Designing a nanobody against a DUF2383 domain-containing protein

The target was a DUF2383 domain-containing protein from Pseudomonadaceae.

Target sequence: MSQKTEQLNELIAIIRDGQRFYEHAHDEIKDERLQALFRDMAQAKHQVIQALAVKVAANHEAPASSGTLMGKLRQAYADARATLSSDEEATYIAQLEDAEDRILEAFEDAMESAQPDVRALLAVEMPKVRACHQRMRELKKA

Starting nanobody, numbered sequentially rather than by an antibody scheme: EVQLVESGGGVVQPGGSLRLSCVASRIMYPPPIMAWYRQTPGNQRDWLATIIDDTQTNYADSVKGRFTVSRDNAKNTVYLQMNSLRPEDTALYYCRDLVDDYWGQGTLVTVSS

Predicted complex (target, then binder):
């Protein structure tokens, strides 16, 4: 597996954790406005994953098709916290904002170490990553 | 959830041709990165070909020059044109959505005299 593919697949897996976490939260939350937001956020993650996966597939390699074990554990933790909390929605929002922090950090780290063609790809996708992060940061503060 | 359904398999003589189809249950945008695999009994599924978009395709060395992957996005369908078939091409053929990891149930291709 090439260095570019390893770097991209690590990023894809972390972003996929976020996508699946939004999908999970969408299914757990009753508030229709939050459900719509979480669906849109999951779709945004999927679009970023697809853009990165194009580069991996162009290199004759398979894009990562799963998230991480830690992502699954974080979902279980969020569910447990929500069950014990007086404010289930705030609990999921906080955990999703944490997931957005991790995605942004992973993107920035990849940008610093990437070869020029990968860096250009990440630069095209970075505005969407930053917008998603900012949206959840604002939601958490509200 | 998306369902993928392969069709077009059958029995063919060595040197013959078949065209497999993989139909998705709903329109997907952007069109997904799709791949074809095959599996013989007791073995892992082997990657054969990937279609990234309408113009970018990749092939395994074992099928390069004999197999061609293509798609018709209006029909949500990906095709595998298989030419110059050999007995070792006998297998269950699957299509796969590489990003979302959906698989079809497979279509059987038998190449025999």
């Amino acid at each position: 597996m090439s260095q570019k593919t390893e770097q991209l697949n690590e990023l894809i897996a972390i972003i996929r954790d976020g996508q699946r976490f939004y999908e999970h939260a969408h299914d757990e939350i009753k508030d229709e406005r939050l459900q719509a937001l979480f669906r849109d956020m999951a779709q945004a993650k999927h679009q970023v994953i697809q853009a990165l996966a194009v580069k991996v597939a162009a290199n004759h390699e398979a894009p990562a098709s799963s998230g991480t074990l830690m992502g699954k554990l974080r979902q279980a933790y969020a569910d447990a916290r929500a069950t014990l909390s007086s404010d289930e929605e705030a609990t999921y929002i906080a955990q999703l904002e944490d997931a957005e922090d991790r995605i942004l950090e992973a993107f920035e780290d990849a940008m610093e170490s990437a070869q020029p063609d990968v860096r250009a790809l990440l630069a095209v996708e970075m505005p969407k990553v930053r917008a998603c992060h900012q949206r959840m940061r604002e939601l958490k503060k509200a | 959830e998306v369902q993928l359904v392969e069709s077009g398999g059958g029995v063919v003589q060595p040197g013959g041709s078949l065209r497999l189809s993989c139909v998705a249950s709903r329109i997907m945008y952007p069109p997904p990165i799709m791949a074809w695999y095959r599996q013989t009994p007791g073995n892992q599924r082997d990657w054969l070909a990937t279609i990234i978009d309408d113009t970018q395709t990749n092939y395994a060395d074992s099928v390069k020059g004999r197999f061609t992957v293509s798609r018709d996005n209006a029909k949500n369908t990906v095709y595998l044109q298989m030419n110059s078939l050999r007995p070792e091409d006998t297998a269950l053929y699957y299509c796969r959505d590489l990003v979302d990891d959906y698989w079809g149930q497979g279509t059987l291709v038998t190449v025999s005299s």

All structures and binding effects here were predicted by computer, and none was measured.

The first design carried I33->E in the binder's CDR1 loop, where the isoleucine rested against A53 and V54 on a target helix. In the prediction, the mutation hurt binding badly compared with the starting nanobody, which was the running best. The variant had no reliable bound position. Alanine and valine offer a carboxylate nothing to pair with, so burying a charge against them was probably costly.

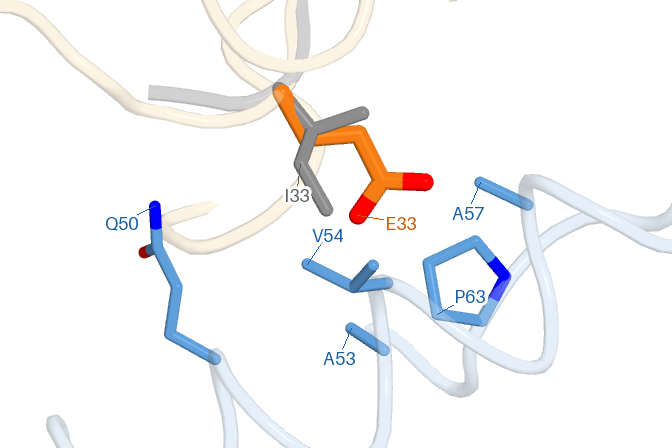
I33->E overlaid on the earlier pose near target A53, V54 and A57, with the old side chain gray, the new one orange and target residues blue. These views use one predicted model apiece and draw its polar contacts as dashes; the description keeps to bonds found in a majority of the models.

Next came D100->Y in CDR3, replacing an aspartate that hydrogen bonded to the target's H46. For this variant, predicted affinity fell sharply relative to the running best. Its placement was too uncertain to read contacts from, but a bulky, neutral ring may have been a poor substitute for a short acidic group.

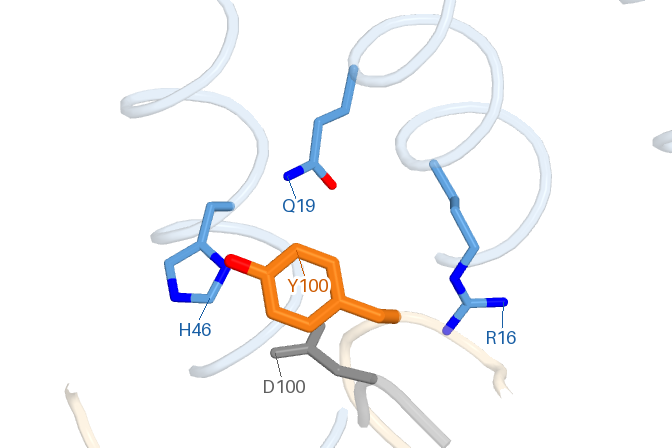
D100->Y beside target R16, Q19 and H46.

D100->L exchanged the same partner of target H46 for leucine. After this mutation, the binder was expected to hold the target more loosely than the running best did, and again no dependable pose emerged. Leucine is much closer to aspartate in shape, so the two results together suggested that charge or hydrogen bonding mattered here, beyond size alone.

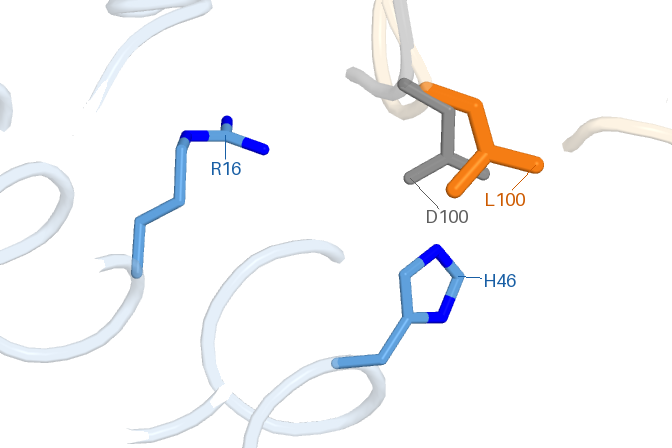
D100->L overlaid on the earlier pose, with target R16 and H46.

One position earlier, V99->A trimmed a valine whose backbone hydrogen bonded to the target's R16. Applied to this binder, the mutation was predicted to be highly detrimental, and the complex could not be modelled with confidence. Alanine has the same backbone groups, so the branched side chain may have supplied packing or held the loop in shape.

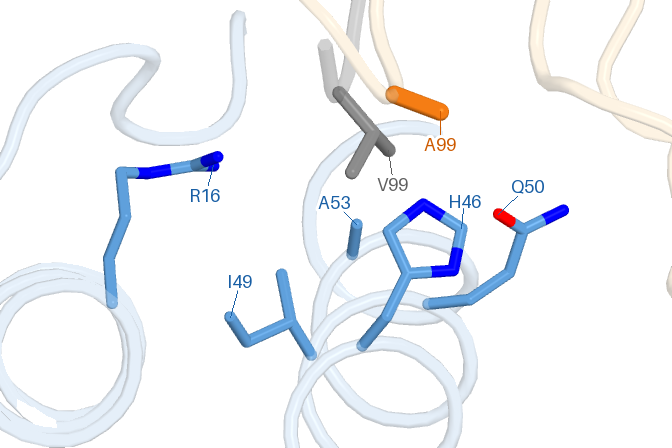
V99->A among target R16, H46, I49, Q50 and A53.

R96->P altered a CDR3 arginine that only grazed the target's S65. The change greatly decreased the binder's computed affinity and left its position unresolved. So faint a contact did not explain the loss. Proline restricts the backbone and removes an amide hydrogen, which could have distorted the base of the loop.

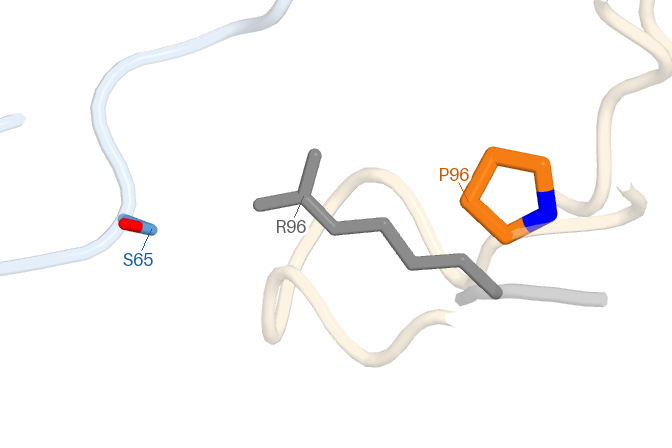
R96->P near target S65.

L98->I moved the branch point of a CDR3 side chain that lay against P63 in a target loop. By the prediction, this probably left the nanobody binding far less tightly. There was no trustworthy pose to inspect, but since both residues are hydrophobic and equal in size, shape was the likely issue.

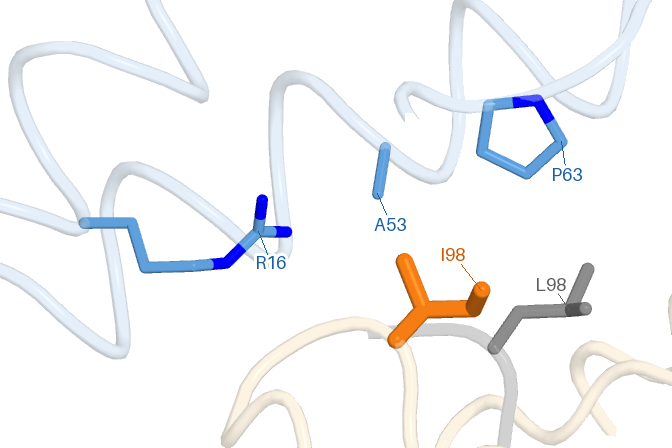
L98->I with target R16, A53 and P63.

Back in CDR1, P32->I replaced a proline that brushed the target's Q50. When binding was computed, the mutation helped greatly, and this design became the running best. I32 packed against target Q50, while the binder's Y29 gained a hydrogen bond to target E23 and packing against Q43 and H46. The binder's N58 lost its hydrogen bond to the backbone of target A57. Removing the proline plausibly let CDR1 settle where its tyrosine could reach the helices.

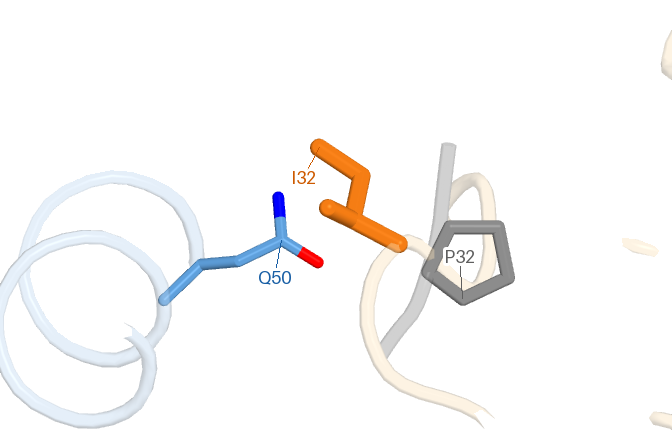
P32->I next to target Q50.

With I32 carried forward, L98->S put a small polar residue in place of the leucine touching target P63. Modelled affinity fell relative to the running best. The serine made only glancing contact with target P63 and S65, and was probably too short and polar to cover the proline ring.

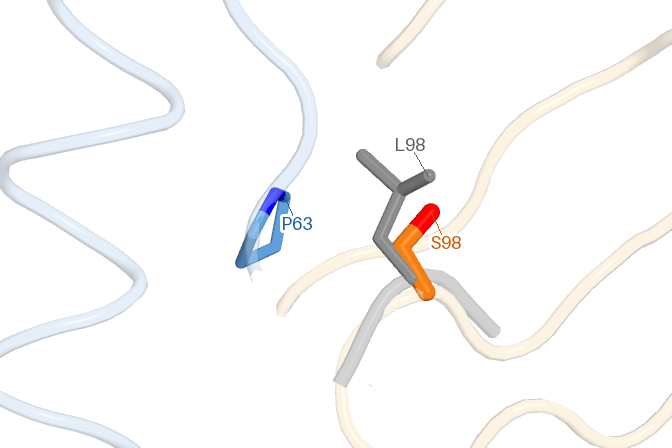
L98->S beside target P63.

P30->Y changed another CDR1 proline in marginal contact with target Q50. Afterward, the binder was predicted to hold on more tightly than the running best, so Y30 was kept alongside I32. Its backbone hydrogen bonded to target Q50, and the binder's I32 and Q56 gained packing against target V54 and A58, respectively. The benefit may have come more from a freer backbone than from the aromatic ring.

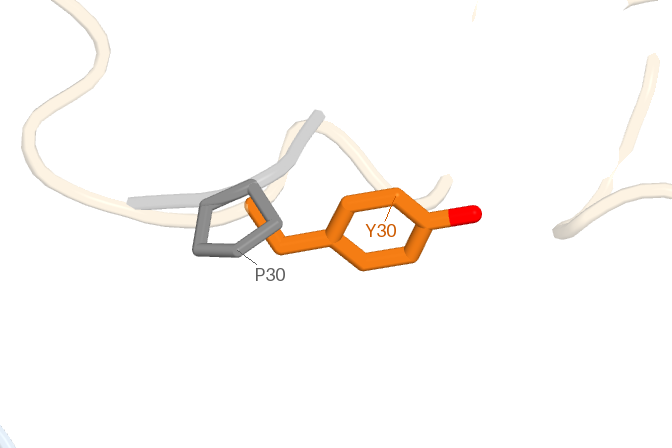
P30->Y in the binder, with no target residue close enough to be drawn.

In CDR2, I52->Y enlarged a residue nestled against the target's V54, A57 and A58. This was predicted to be very detrimental to binding. The tyrosine hydrogen bonded to the backbone of target A57 and A58 but packed only against A57. Although the binder's V99 gained contact with target Q50, its I32, Q56 and L98 lost their packing on target V54, A58 and P63. The ring likely shifted a close-fitting surface, at a cost the new hydrogen bonds could not repay.

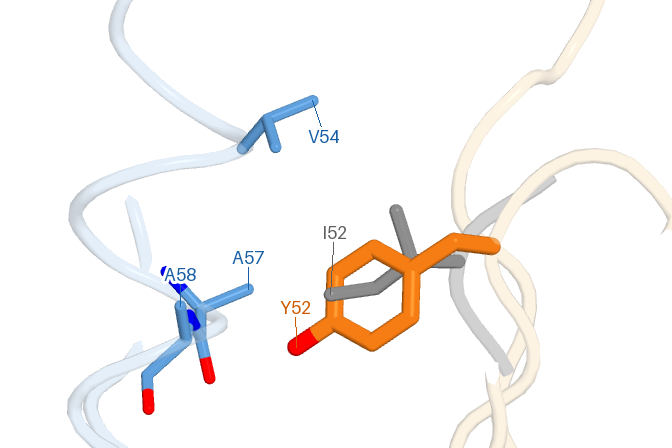
I52->Y with target V54, A57 and A58.

Y29->T removed the CDR1 ring that lay against target Q19, Q43 and H46 and hydrogen bonded to E23. The modelled result was a nanobody that probably bound much less tightly. Threonine made no consistent contact, and binder Y30, I32 and Q56 lost their respective links to target Q50, V54 and A58. The tyrosine appeared to anchor more than its own patch.

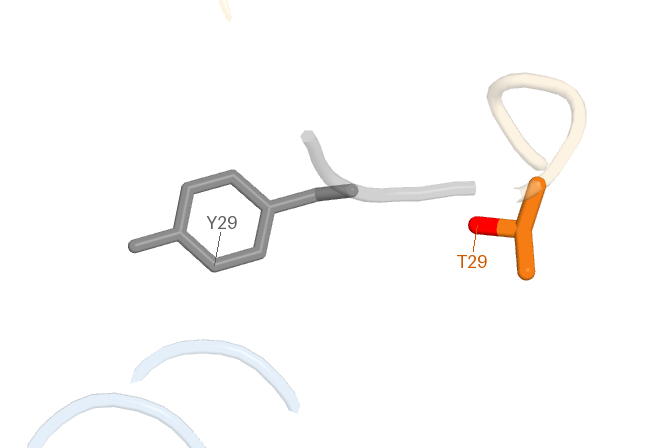
Y29->T with the earlier binder overlaid on the new pose and no target residue near enough to be drawn.

D101->G removed a CDR3 side chain that sat against the target's S65. The mutation helped predicted binding, and G101 joined Y30 and I32 in the running best. Glycine only skimmed target S65, so the contacts did not explain the gain. Extra flexibility, or one less charge to strip of water, might have contributed.

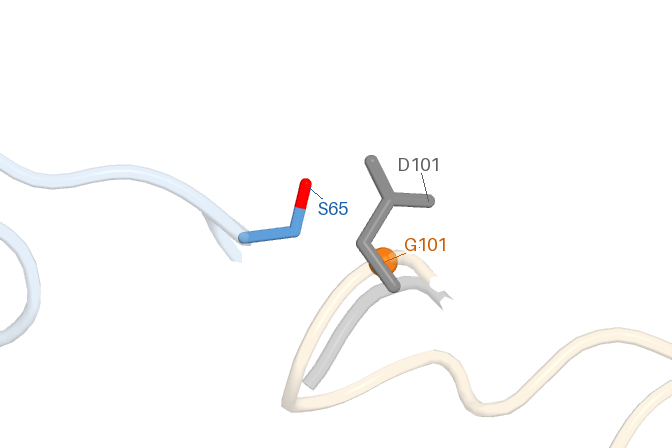
D101->G near target S65.

N58->M changed the CDR2 residue leaning on H60 in a target loop. Computed affinity stayed about level with the running best, and the mutation was not kept. Methionine packed against the same histidine, suggesting that this contact did not require an amide.

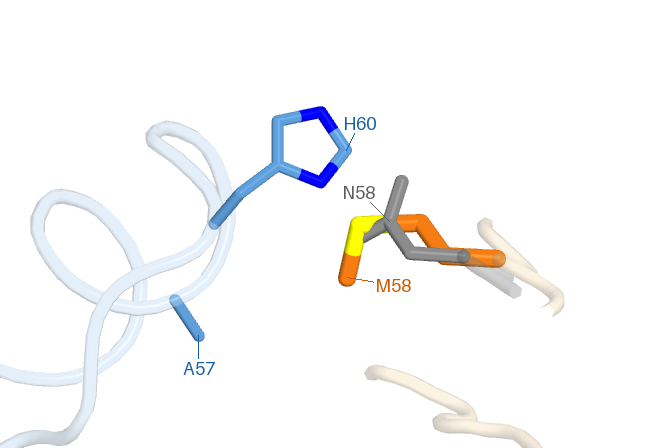
N58->M with target A57 and H60.

L98->F put an aromatic ring where the leucine met target P63. With it, the binder was expected to hold the target far more loosely than the running best did. Phenylalanine reached target A57, E61, A62 and P63, the binder's W47 met target H60, and the backbone of its I32 bonded to target Q50. However, binder Y30 lost its bond to that glutamine, and I32 and I33 lost packing on target V54 and A57. Making room for the ring seemingly pulled CDR1 out of its fit along the helix.

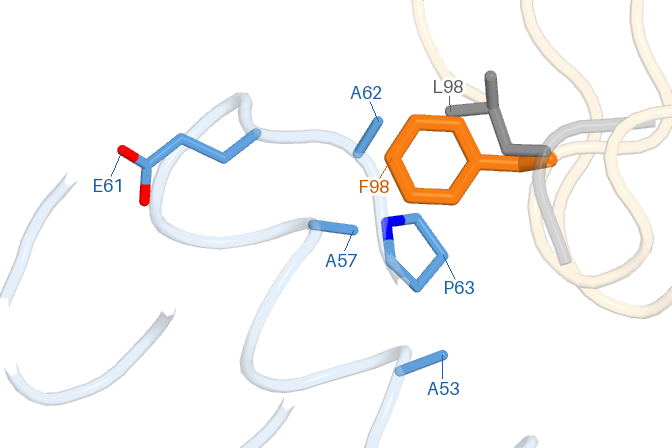
L98->F among target A53, A57, E61, A62 and P63.

Y102->F took the hydroxyl off a CDR3 tyrosine with no lasting target contact. The mutation was predicted to be roughly neutral, and the running best stood. Phenylalanine did not engage the target either, which probably explained the indifference.

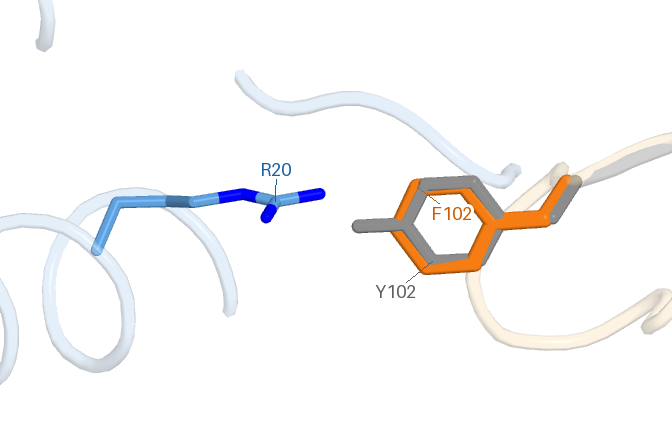
Y102->F with target R20.

In CDR2, Q56->M replaced a glutamine resting on the target's A58. The change did not appreciably alter modelled affinity and was not carried forward. Methionine made the same contact, so a side chain of similar length seemed sufficient, polar or not.

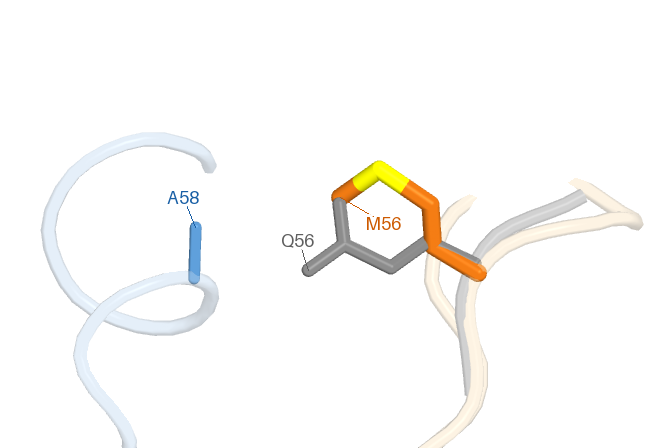
Q56->M beside target A58.

Y29->T was then tried with G101 present, again removing the ring's contacts with target Q19, E23, Q43 and H46. According to the prediction, it probably left the nanobody binding less tightly than the running best. Threonine scarcely reached target H46 and Q50, and the binder's Y30 lost its backbone bond to Q50. In both backgrounds, threonine appeared too short to do the tyrosine's job.

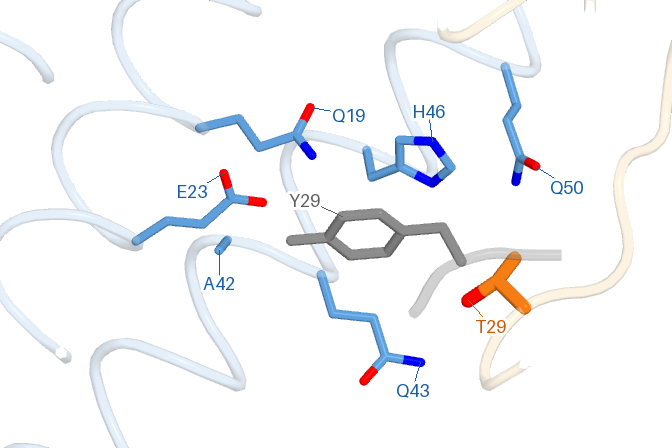
Y29->T with target Q19, E23, Q43, H46 and Q50.

G101->Q added a side chain where the binder's glycine lightly touched target S65. Evaluated against the running best, it hurt predicted binding. Glutamine only grazed target R16, while binder Y30 lost its bond to target Q50 and binder I52 lost its packing on target A58. Since glycine was favored over both aspartate and glutamine, small size or backbone freedom seemed a better explanation than charge alone.

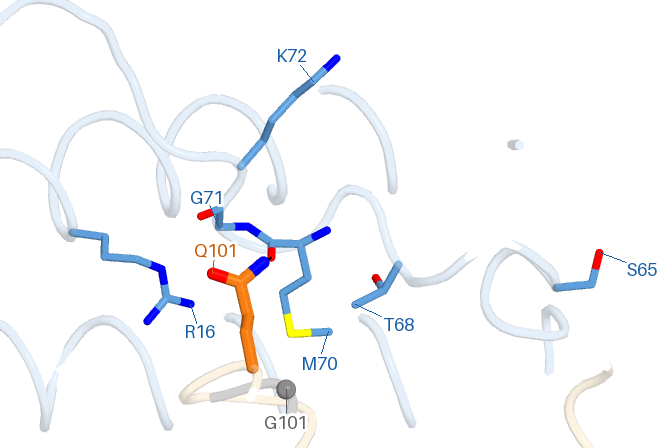
G101->Q with nearby target residues including R16, S65 and T68.

The best design overall combined P32->I, P30->Y and D101->G. It was predicted to bind far better than the starting nanobody, with a confidently modelled interface.

Final sequence: EVQLVESGGGVVQPGGSLRLSCVASRIMYYPIIMAWYRQTPGNQRDWLATIIDDTQTNYADSVKGRFTVSRDNAKNTVYLQMNSLRPEDTALYYCRDLVDGYWGQGTLVTVSS

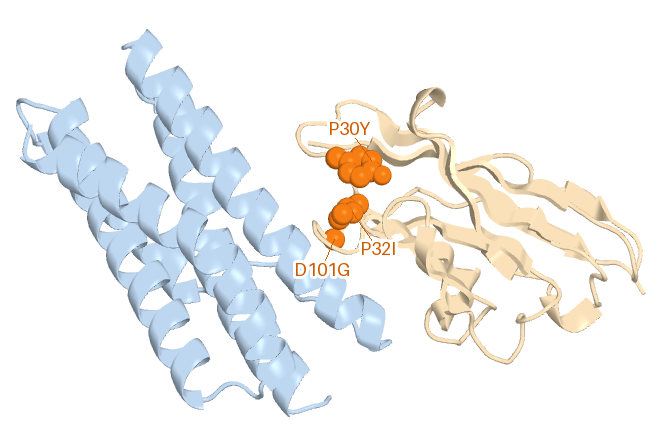
The whole final complex, with the target pale blue, the binder pale orange and the side chains that differ from the start as orange spheres.

Against this target, the predictions favored a binder with compact hydrophobic side chains, I32, I33 and I52, covering the helical face formed by target Q50, A53, V54, A57 and A58. They also favored tyrosine at binder position 29, long enough to lie against target Q19, Q43 and H46 and hydrogen bond to E23. Tyrosine at binder position 30 and isoleucine at 32 were each preferred to proline, possibly because they let CDR1 fit the helices.

In CDR3, the predictions favored leucine at 98 against target P63, and valine at 99, which packed on target Q50 and bonded to R16 through its backbone. Aspartate was preferred at binder position 100, where in the final model it formed a salt bridge with target R16 and a hydrogen bond to H46, and glycine was preferred at 101. Binder positions 56, 58 and 102 each tolerated the one substitution tried.

The changes to avoid in the binder, as far as these predictions went, were a negative charge at 33, proline at 96, smaller side chains at 29 or 99, loss of the acid at 100, and reshaping the leucine at 98. Aromatic rings at 52 and 98 deserved particular caution, since both made new local contacts while the binder lost packing elsewhere.